Engineer: The site on mitochondrial methylmalonyl-CoA epimerase mixes exposed backbone and charged side chains with hydrophobic patches. How does a nanobody cover the greasy parts while satisfying the polar groups it takes away from water?

The target is MFHALSPMWRGAAKCWARALPTLSKTSSLPSRFFSEWKLGKLNHIAIATTDVNKAGAFYRDVLGATVSPVQPLPEHGVSVVFVELQNKSKIELLEPLGDTSPIQNFLSKNPGGGVHHICLEVSDIAKAVAHLRKQNVRTLTETTKIGAHGKPVMFLHPKDCNGVLIEIEQE

The starting nanobody is EVQLVESGGGLVQPGRSLTLSCAASGFTVSTSNNGWYRQAPGKQRELVAAIGSGGTYYADSVKGRFTISRDNAKNSIYLQMNSLRPEDTALYYCAADKRLSGPTYWGQGTQVTVSS

Predicted structure:
């Protein structure tokens, strides 16, 4: 018998069993504080698709998620389906709506769909944008925009974010 | 041509109320996201209230005192300002975002001055 495996397995099992209840106490991830603002939770992951009903059916029927009805957002050029997760975070399934949808170019390059952007909450978006610009992170617009939730938002240039389109949203 | 024309600013005493109006033309307010910004002398422009299809937002400094609304029949956006304080003194701008990737459209601004 592997003695190293047996003692490690017993020790790991003891730590693992004890850690499972303790891990729930330590599941909170620390945010790095800047003096004037902090990064908050993941608000959503936006997934572009050509067929939001088919994509929603996967989450509902295969993964067992609660999935909202289709909600048109014409001011954003998309129809959205929300996939509810256990922790207030959401998956947003986005289908183009109208002729000039902002996700149309993404879907032309990714015909099977894919992750379009992530949205991270910030405690103070004006201060966060000022800090990001001092760090040479470009924003896609000069000023914040008013998002569908009525909250100010800003998109960051993906070349400055390791290829990821990041949306920040005021808590 | 998109135009936003604010009105309703003026000089008021602390504790009083004022309603700002913003008449929109060249687009439909119900299909855009709309906001009121303010800029005090020597300060950066700040968003004070916003409205989109999914809800409203208020800056902490105005929560409970200011209410944003819109009237689709008049194609107009309003800011009801109650319990005005000297700190609310600023040039107030109406703004519209027809889409997140496009330009923000701005009005000319209307001055609100709160003093005794």
């Amino acid at each position: 018998m592997f003695h190293a495996l047996s003692p490690m397995w017993r020790g790991a099992a003891k730590c693992w069993a004890r850690a499972l209840p303790t891990l729930s106490k330590t599941s909170s991830l620390p945010s790095r504080f800047f003096s004037e603002w902090k990064l908050g939770k993941l608000n959503h992951i936006a997934i572009a698709t050509t067929d939001v009903n088919k994509a929603g059916a996967f989450y509902r029927d295969v993964l067992g998620a609660t999935v909202s009805p289709v909600q048109p957002l014409p001011e954003h050029g998309v129809s959205v389906v929300f996939v509810e997760l256990q922790n207030k975070s959401k998956i947003e399934l986005l289908e183009p709506l109208g002729d000039t949808s902002p996700i149309q170019n993404f879907l032309s390059k990714n015909p099977g769909g894919g992750v379009h952007h992530i949205c991270l909450e910030v405690s103070d978006i004006a201060k966060a944008v000022a800090h990001l610009r001092k760090q040479n992170v470009r924003t896609l617009t000069e000023t914040t925009k008013i998002g569908a939730h009525g909250k100010p938002v800003m998109f960051l240039h993906p070349k400055d974010c390791n290829g990821v389109l990041i949306e920040i949203e005021q808590e | 041509e998109v135009q936003l024309v604010e009105s309703g600013g003026g000089l008021v005493q602390p504790g009083r109320s004022l309603t700002l109006s913003c008449a929109a033309s060249g687009f439909t307010v119900s299909t855009s996201n709309n906001g009121w910004y303010r800029q005090a002398p020597g300060k950066q422009r700040e968003l004070v209230a916003a409205i989109g299809s999914g809800g409203t937002y208020y800056a902490d400094s105005v929560k409970g005192r200011f209410t944003i609304s819109r009237d689709n029949a008049k194609n107009s956006i309003y800011l009801q300002m109650n319990s005005l304080r000297p700190e609310d003194t600023a040039l107030y701008y109406c703004a519209a975002d027809k889409r997140l990737s496009g330009p923000t459209y701005w009005g000319q601004g209307t001055q609100v001055t709160v003093s005794s």

Analyst: We can compare mutations, each made on the best design so far, the template. All structures and outcomes here are computed, not measured. Numbering is sequential along each chain, not an antibody scheme.

Engineer: In the binder's CDR3, the Gly102 backbone hydrogen-bonds to target Lys145. What does glycine 102 to arginine do?

Analyst: Predicted binding is weaker, and no reliable pose emerges. A long, positive side chain may be unwelcome beside that lysine.

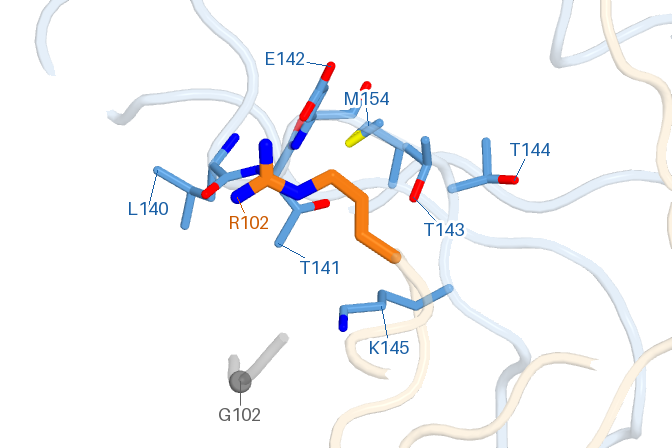
Glycine 102 (gray) to arginine (orange), overlaid on the template's pose, with target residues including Thr144 and Lys145 in blue. Here and below, any dashes link polar atoms that lie close in one sampled model; the discussion ignores those that don't recur across predictions.

Engineer: Tyr57 in CDR2 rests against target Lys151, Pro152 and Gln170. What about tyrosine 57 to phenylalanine?

Analyst: It performs about equally in silico, so the template stays. Phenylalanine keeps those contacts, suggesting the hydroxyl adds little.

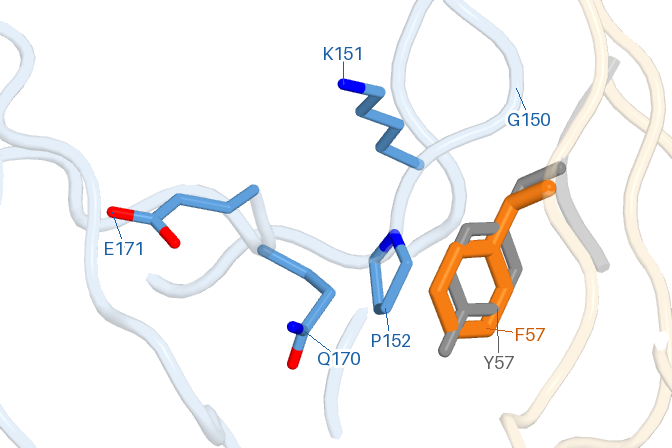
Tyrosine 57 to phenylalanine, beside target Lys151, Pro152 and Gln170.

Engineer: Asn34 in CDR1 only grazes target Ile146. And asparagine 34 to methionine?

Analyst: The modelled interface improves, and Met34 joins the template. It too hardly reaches Ile146, but binder Asn33 and Ser53 trade hydrogen bonds with target His76 and Glu75 for bonds to the backbone of Gly147 and Ala148. The benefit may be indirect, through how the loops settle.

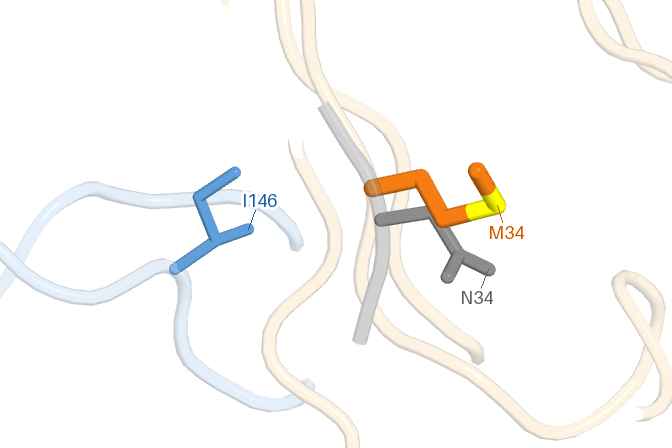
Asparagine 34 to methionine, near target Ile146.

Engineer: Asp97 in CDR3 lies against target Lys145, forms a salt bridge with it and hydrogen-bonds to the Ile146 backbone. How does aspartate 97 to tyrosine fare?

Analyst: It is predicted to bind far more weakly, with no dependable pose. A bulky neutral ring probably cannot reproduce the carboxylate's close polar fit.

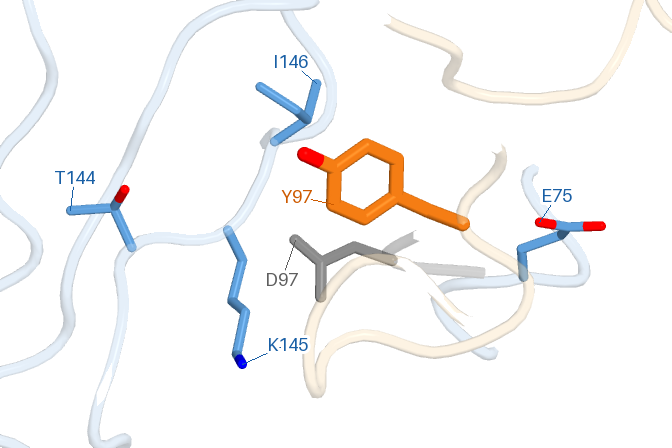
Aspartate 97 to tyrosine, with target Lys145 and Ile146.

Engineer: Gly35 in CDR1 just brushes target Ile146. What follows from glycine 35 to tyrosine?

Analyst: The modelled interface deteriorates sharply, and the binder's placement is uncertain. There may be no room for a ring.

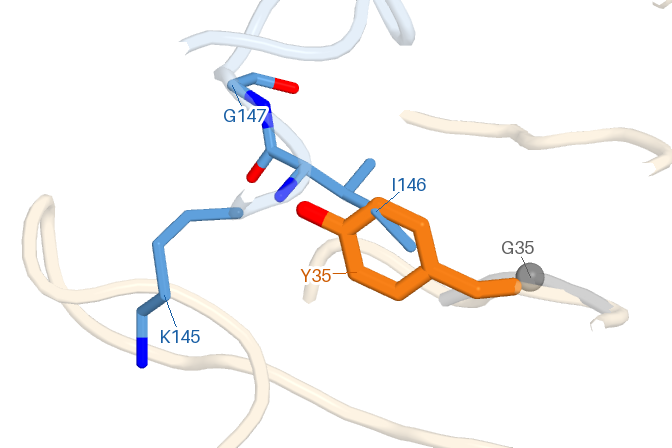
Glycine 35 to tyrosine, overlaid on the template's pose near target Ile146.

Engineer: Gly54 in CDR2 pairs backbone to backbone with target Ala148. And glycine 54 to tyrosine?

Analyst: This variant is predicted to bind more tightly and becomes the template. Tyr54 keeps the hydrogen bond and nestles against target Leu73, Phe82, Ala148 and His149. The ring likely buries a largely hydrophobic patch that glycine leaves uncovered.

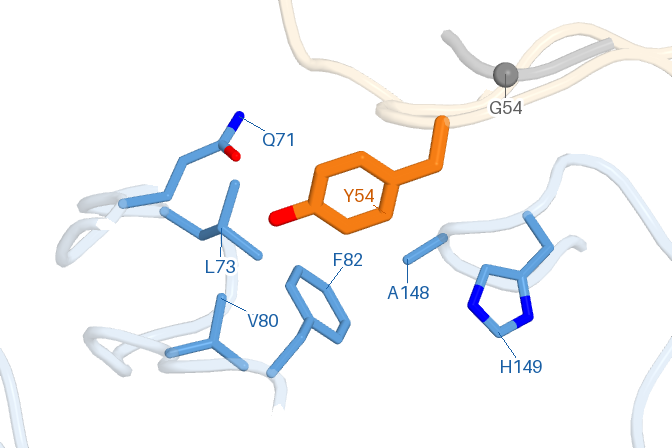
Glycine 54 to tyrosine, among target Leu73, Phe82, Ala148 and His149.

Engineer: Binder Tyr57 still meets target Lys151, Pro152 and Gln170. What of tyrosine 57 to tryptophan?

Analyst: Predicted binding is about the same, and tyrosine stays. The larger ring reaches the same partners, apparently with nothing more to gain.

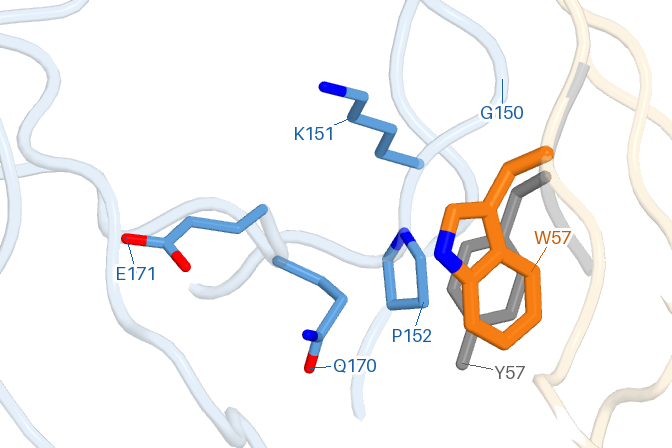
Tyrosine 57 to tryptophan, beside target Lys151, Pro152 and Gln170.

Engineer: Gly55 in CDR2 skims target Ala148, His149 and Gly150. What happens with glycine 55 to threonine?

Analyst: It greatly underperforms in silico. Thr55 gains hydrogen bonds to the Ala148 and His149 backbone, so the contacts don't explain the loss. Perhaps this turn needs backbone angles that only glycine adopts easily.

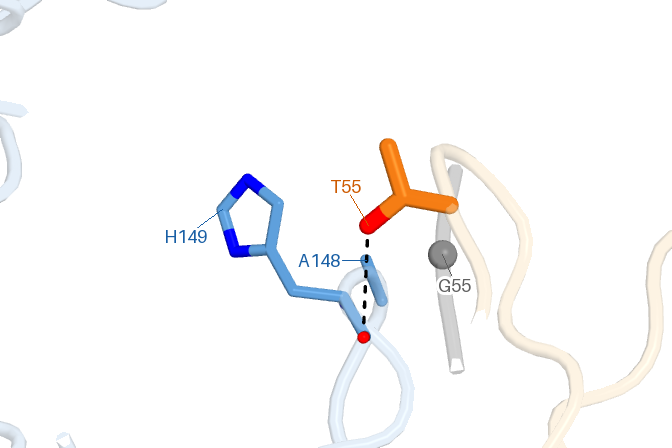
Glycine 55 to threonine, with target Ala148 and His149.

Engineer: At that same lightly contacting position, what about glycine 55 to phenylalanine?

Analyst: Predicted binding is far weaker, without a trustworthy pose. That also fits a turn needing glycine's flexibility or small size.

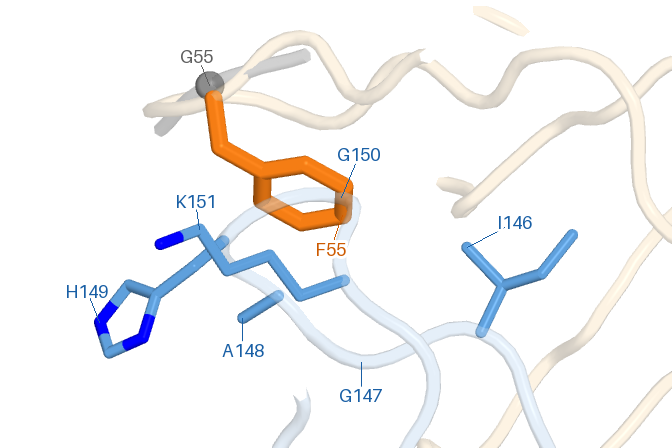
Glycine 55 to phenylalanine, overlaid on the template's pose near target Ala148, His149 and Gly150.

Engineer: Asn33 in CDR1 sits against target Ile146 and Gly147, hydrogen-bonding to their backbone. How does asparagine 33 to tyrosine compare?

Analyst: It comes out about level in silico, so Asn33 remains. Tyrosine gives up those bonds but lies across target His76, Ile146, Gly147 and Ala148, while binder Tyr54 loses target Leu73. Gains and losses plausibly cancel.

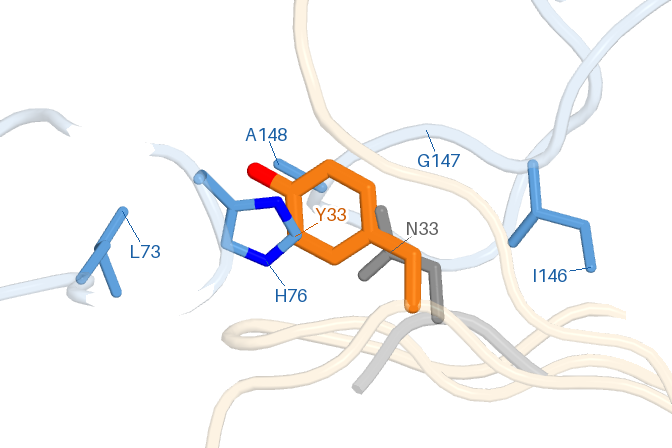
Asparagine 33 to tyrosine, among target His76, Ile146, Gly147 and Ala148.

Engineer: Back at binder Gly102, with its backbone bond to target Lys145, what does glycine 102 to histidine do?

Analyst: It is predicted to diminish binding greatly, leaving the pose unresolved. Since arginine also underperforms in silico, crowding or backbone strain seems likelier than charge alone.

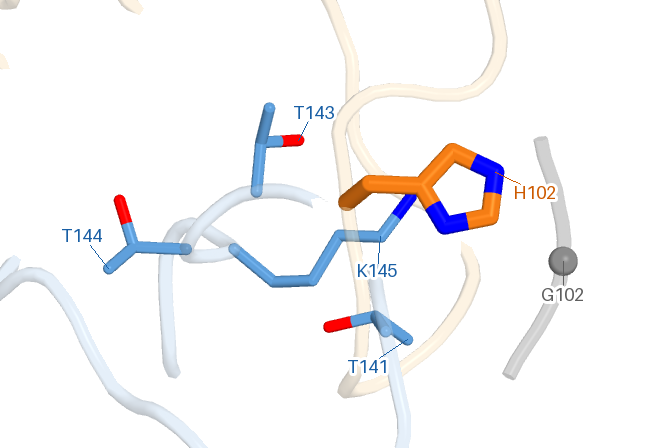
Glycine 102 to histidine, overlaid on the template's pose near target Thr144 and Lys145.

Engineer: With Tyr54 in the template, does tyrosine 57 to phenylalanine matter against target Lys151, Pro152 and Gln170?

Analyst: Predicted binding hardly moves, and the template stands. The same contacts persist, again suggesting that the ring does the work.

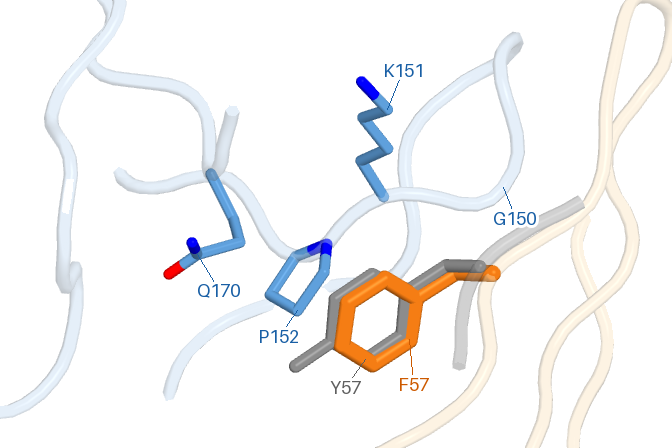
Tyrosine 57 to phenylalanine, with target Gly150, Lys151, Pro152 and Gln170.

Engineer: And tyrosine 57 to leucine, facing those same target residues?

Analyst: The modelled interface deteriorates severely, and no convincing pose remains. With phenylalanine and tryptophan tolerated, this surface seems to want a broad, flat ring, which a branched hydrophobic side chain cannot supply.

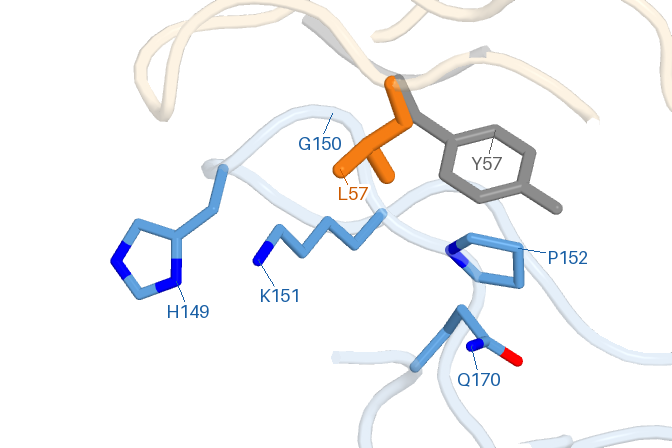
Tyrosine 57 to leucine, overlaid on the template's pose near target Lys151 and Pro152.

Engineer: Arg99 in CDR3 leans on target His76 and hydrogen-bonds to target Thr100 and the Glu75 backbone. What comes of arginine 99 to proline?

Analyst: This step is predicted to boost binding, and Pro99 is carried forward. Proline keeps only the His76 contact. Elsewhere, binder Thr28 and Lys98 gain hydrogen bonds from their backbones to target Glu75 and Lys145 respectively, and binder Leu100 reaches target Pro102. Lys145 loses its salt bridge to binder Asp97 and its bond to binder Thr104. Proline may stiffen CDR3 in a shape whose fit outweighs those losses.

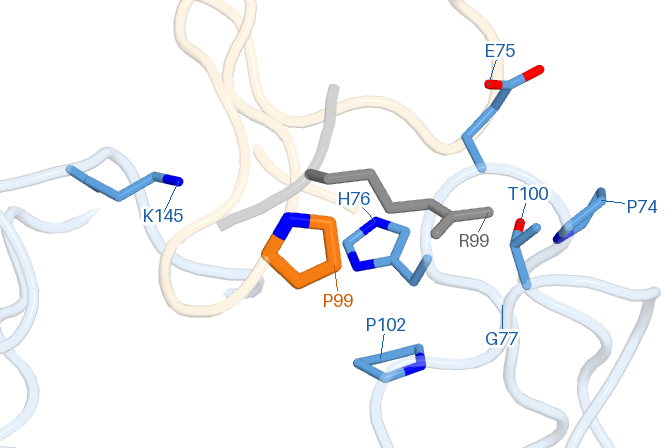
Arginine 99 to proline, with target Glu75, His76, Thr100 and Pro102.

Engineer: Pro103 in CDR3 has only glancing contact with target Lys145. What about proline 103 to isoleucine?

Analyst: The two are roughly tied in silico, so proline stays. Isoleucine scarcely meets Lys145 either, and although contacts shift elsewhere, the position looks peripheral.

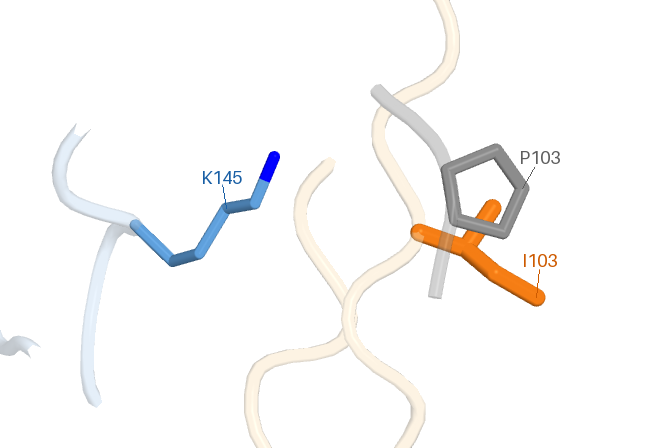
Proline 103 to isoleucine, near target Lys145.

Engineer: Binder Tyr57 now rests on target Lys151 and Pro152. How does tyrosine 57 to phenylalanine fare on this template?

Analyst: Predicted binding is essentially unchanged, and tyrosine is retained. Phenylalanine covers the same residues, so the hydroxyl still appears dispensable.

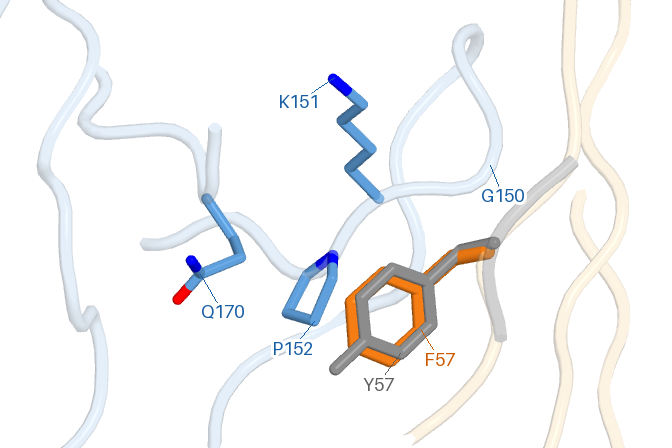
Tyrosine 57 to phenylalanine, beside target Lys151 and Pro152.

Engineer: Lys98 in CDR3 forms a salt bridge with target Glu75, and its backbone bonds to target Lys145. And lysine 98 to tryptophan?

Analyst: It underperforms in silico. Trp98 bonds to the Glu75 backbone and contacts target His76, but the salt bridge goes, binder Pro99 leaves His76, and binder Leu100 loses its backbone bond to Lys145. The ring probably sacrifices a useful charge pair and displaces the loop.

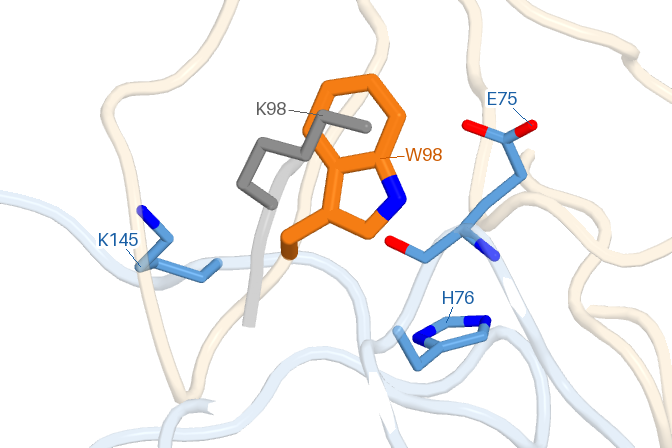
Lysine 98 to tryptophan, with target Glu75, His76 and Lys145.

Engineer: Which design comes out best overall?

Analyst: The one combining asparagine 34 to methionine, glycine 54 to tyrosine and arginine 99 to proline. It far outperforms the start in silico, with a confidently modelled interface.

Its sequence is EVQLVESGGGLVQPGRSLTLSCAASGFTVSTSNMGWYRQAPGKQRELVAAIGSYGTYYADSVKGRFTISRDNAKNSIYLQMNSLRPEDTALYYCAADKPLSGPTYWGQGTQVTVSS

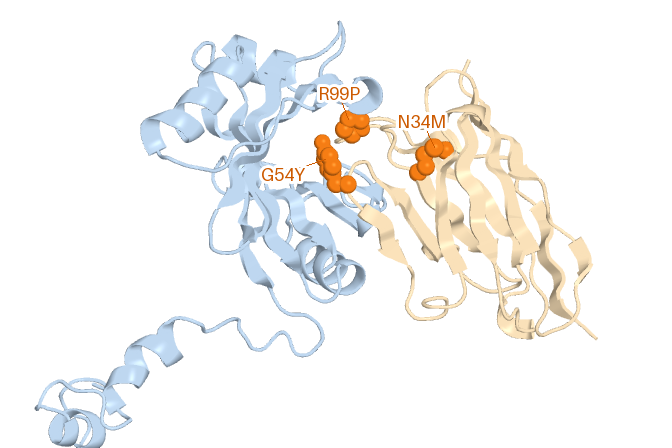
The whole final complex, target pale blue and binder pale orange, with side chains that differ from the start as orange spheres.

Engineer: So what does this target want from a binder?

Analyst: The predictions favor hydrogen bonds along the target backbone from Ile146 to Ala148, supplied by binder Asn33, Ser53, Tyr54 and Asp97, with binder Leu47 and Ala50 covering Ile146. They favor aromatic rings on either side: tyrosine at 54 for target Leu73 and Phe82, and tyrosine, phenylalanine or tryptophan at 57 for target Lys151 and Pro152. In CDR3 they favor a positive Lys98 facing target Glu75, a rigid Pro99 against target His76, and a hydrophobic Leu100 on target Pro102, His116 and Phe155. Binder Met34 seems to help indirectly.

They argue against leucine at 57, tyrosine at 97 and tryptophan at 98, and for keeping glycine at 35, 55 and 102, where every replacement tried weakens predicted binding.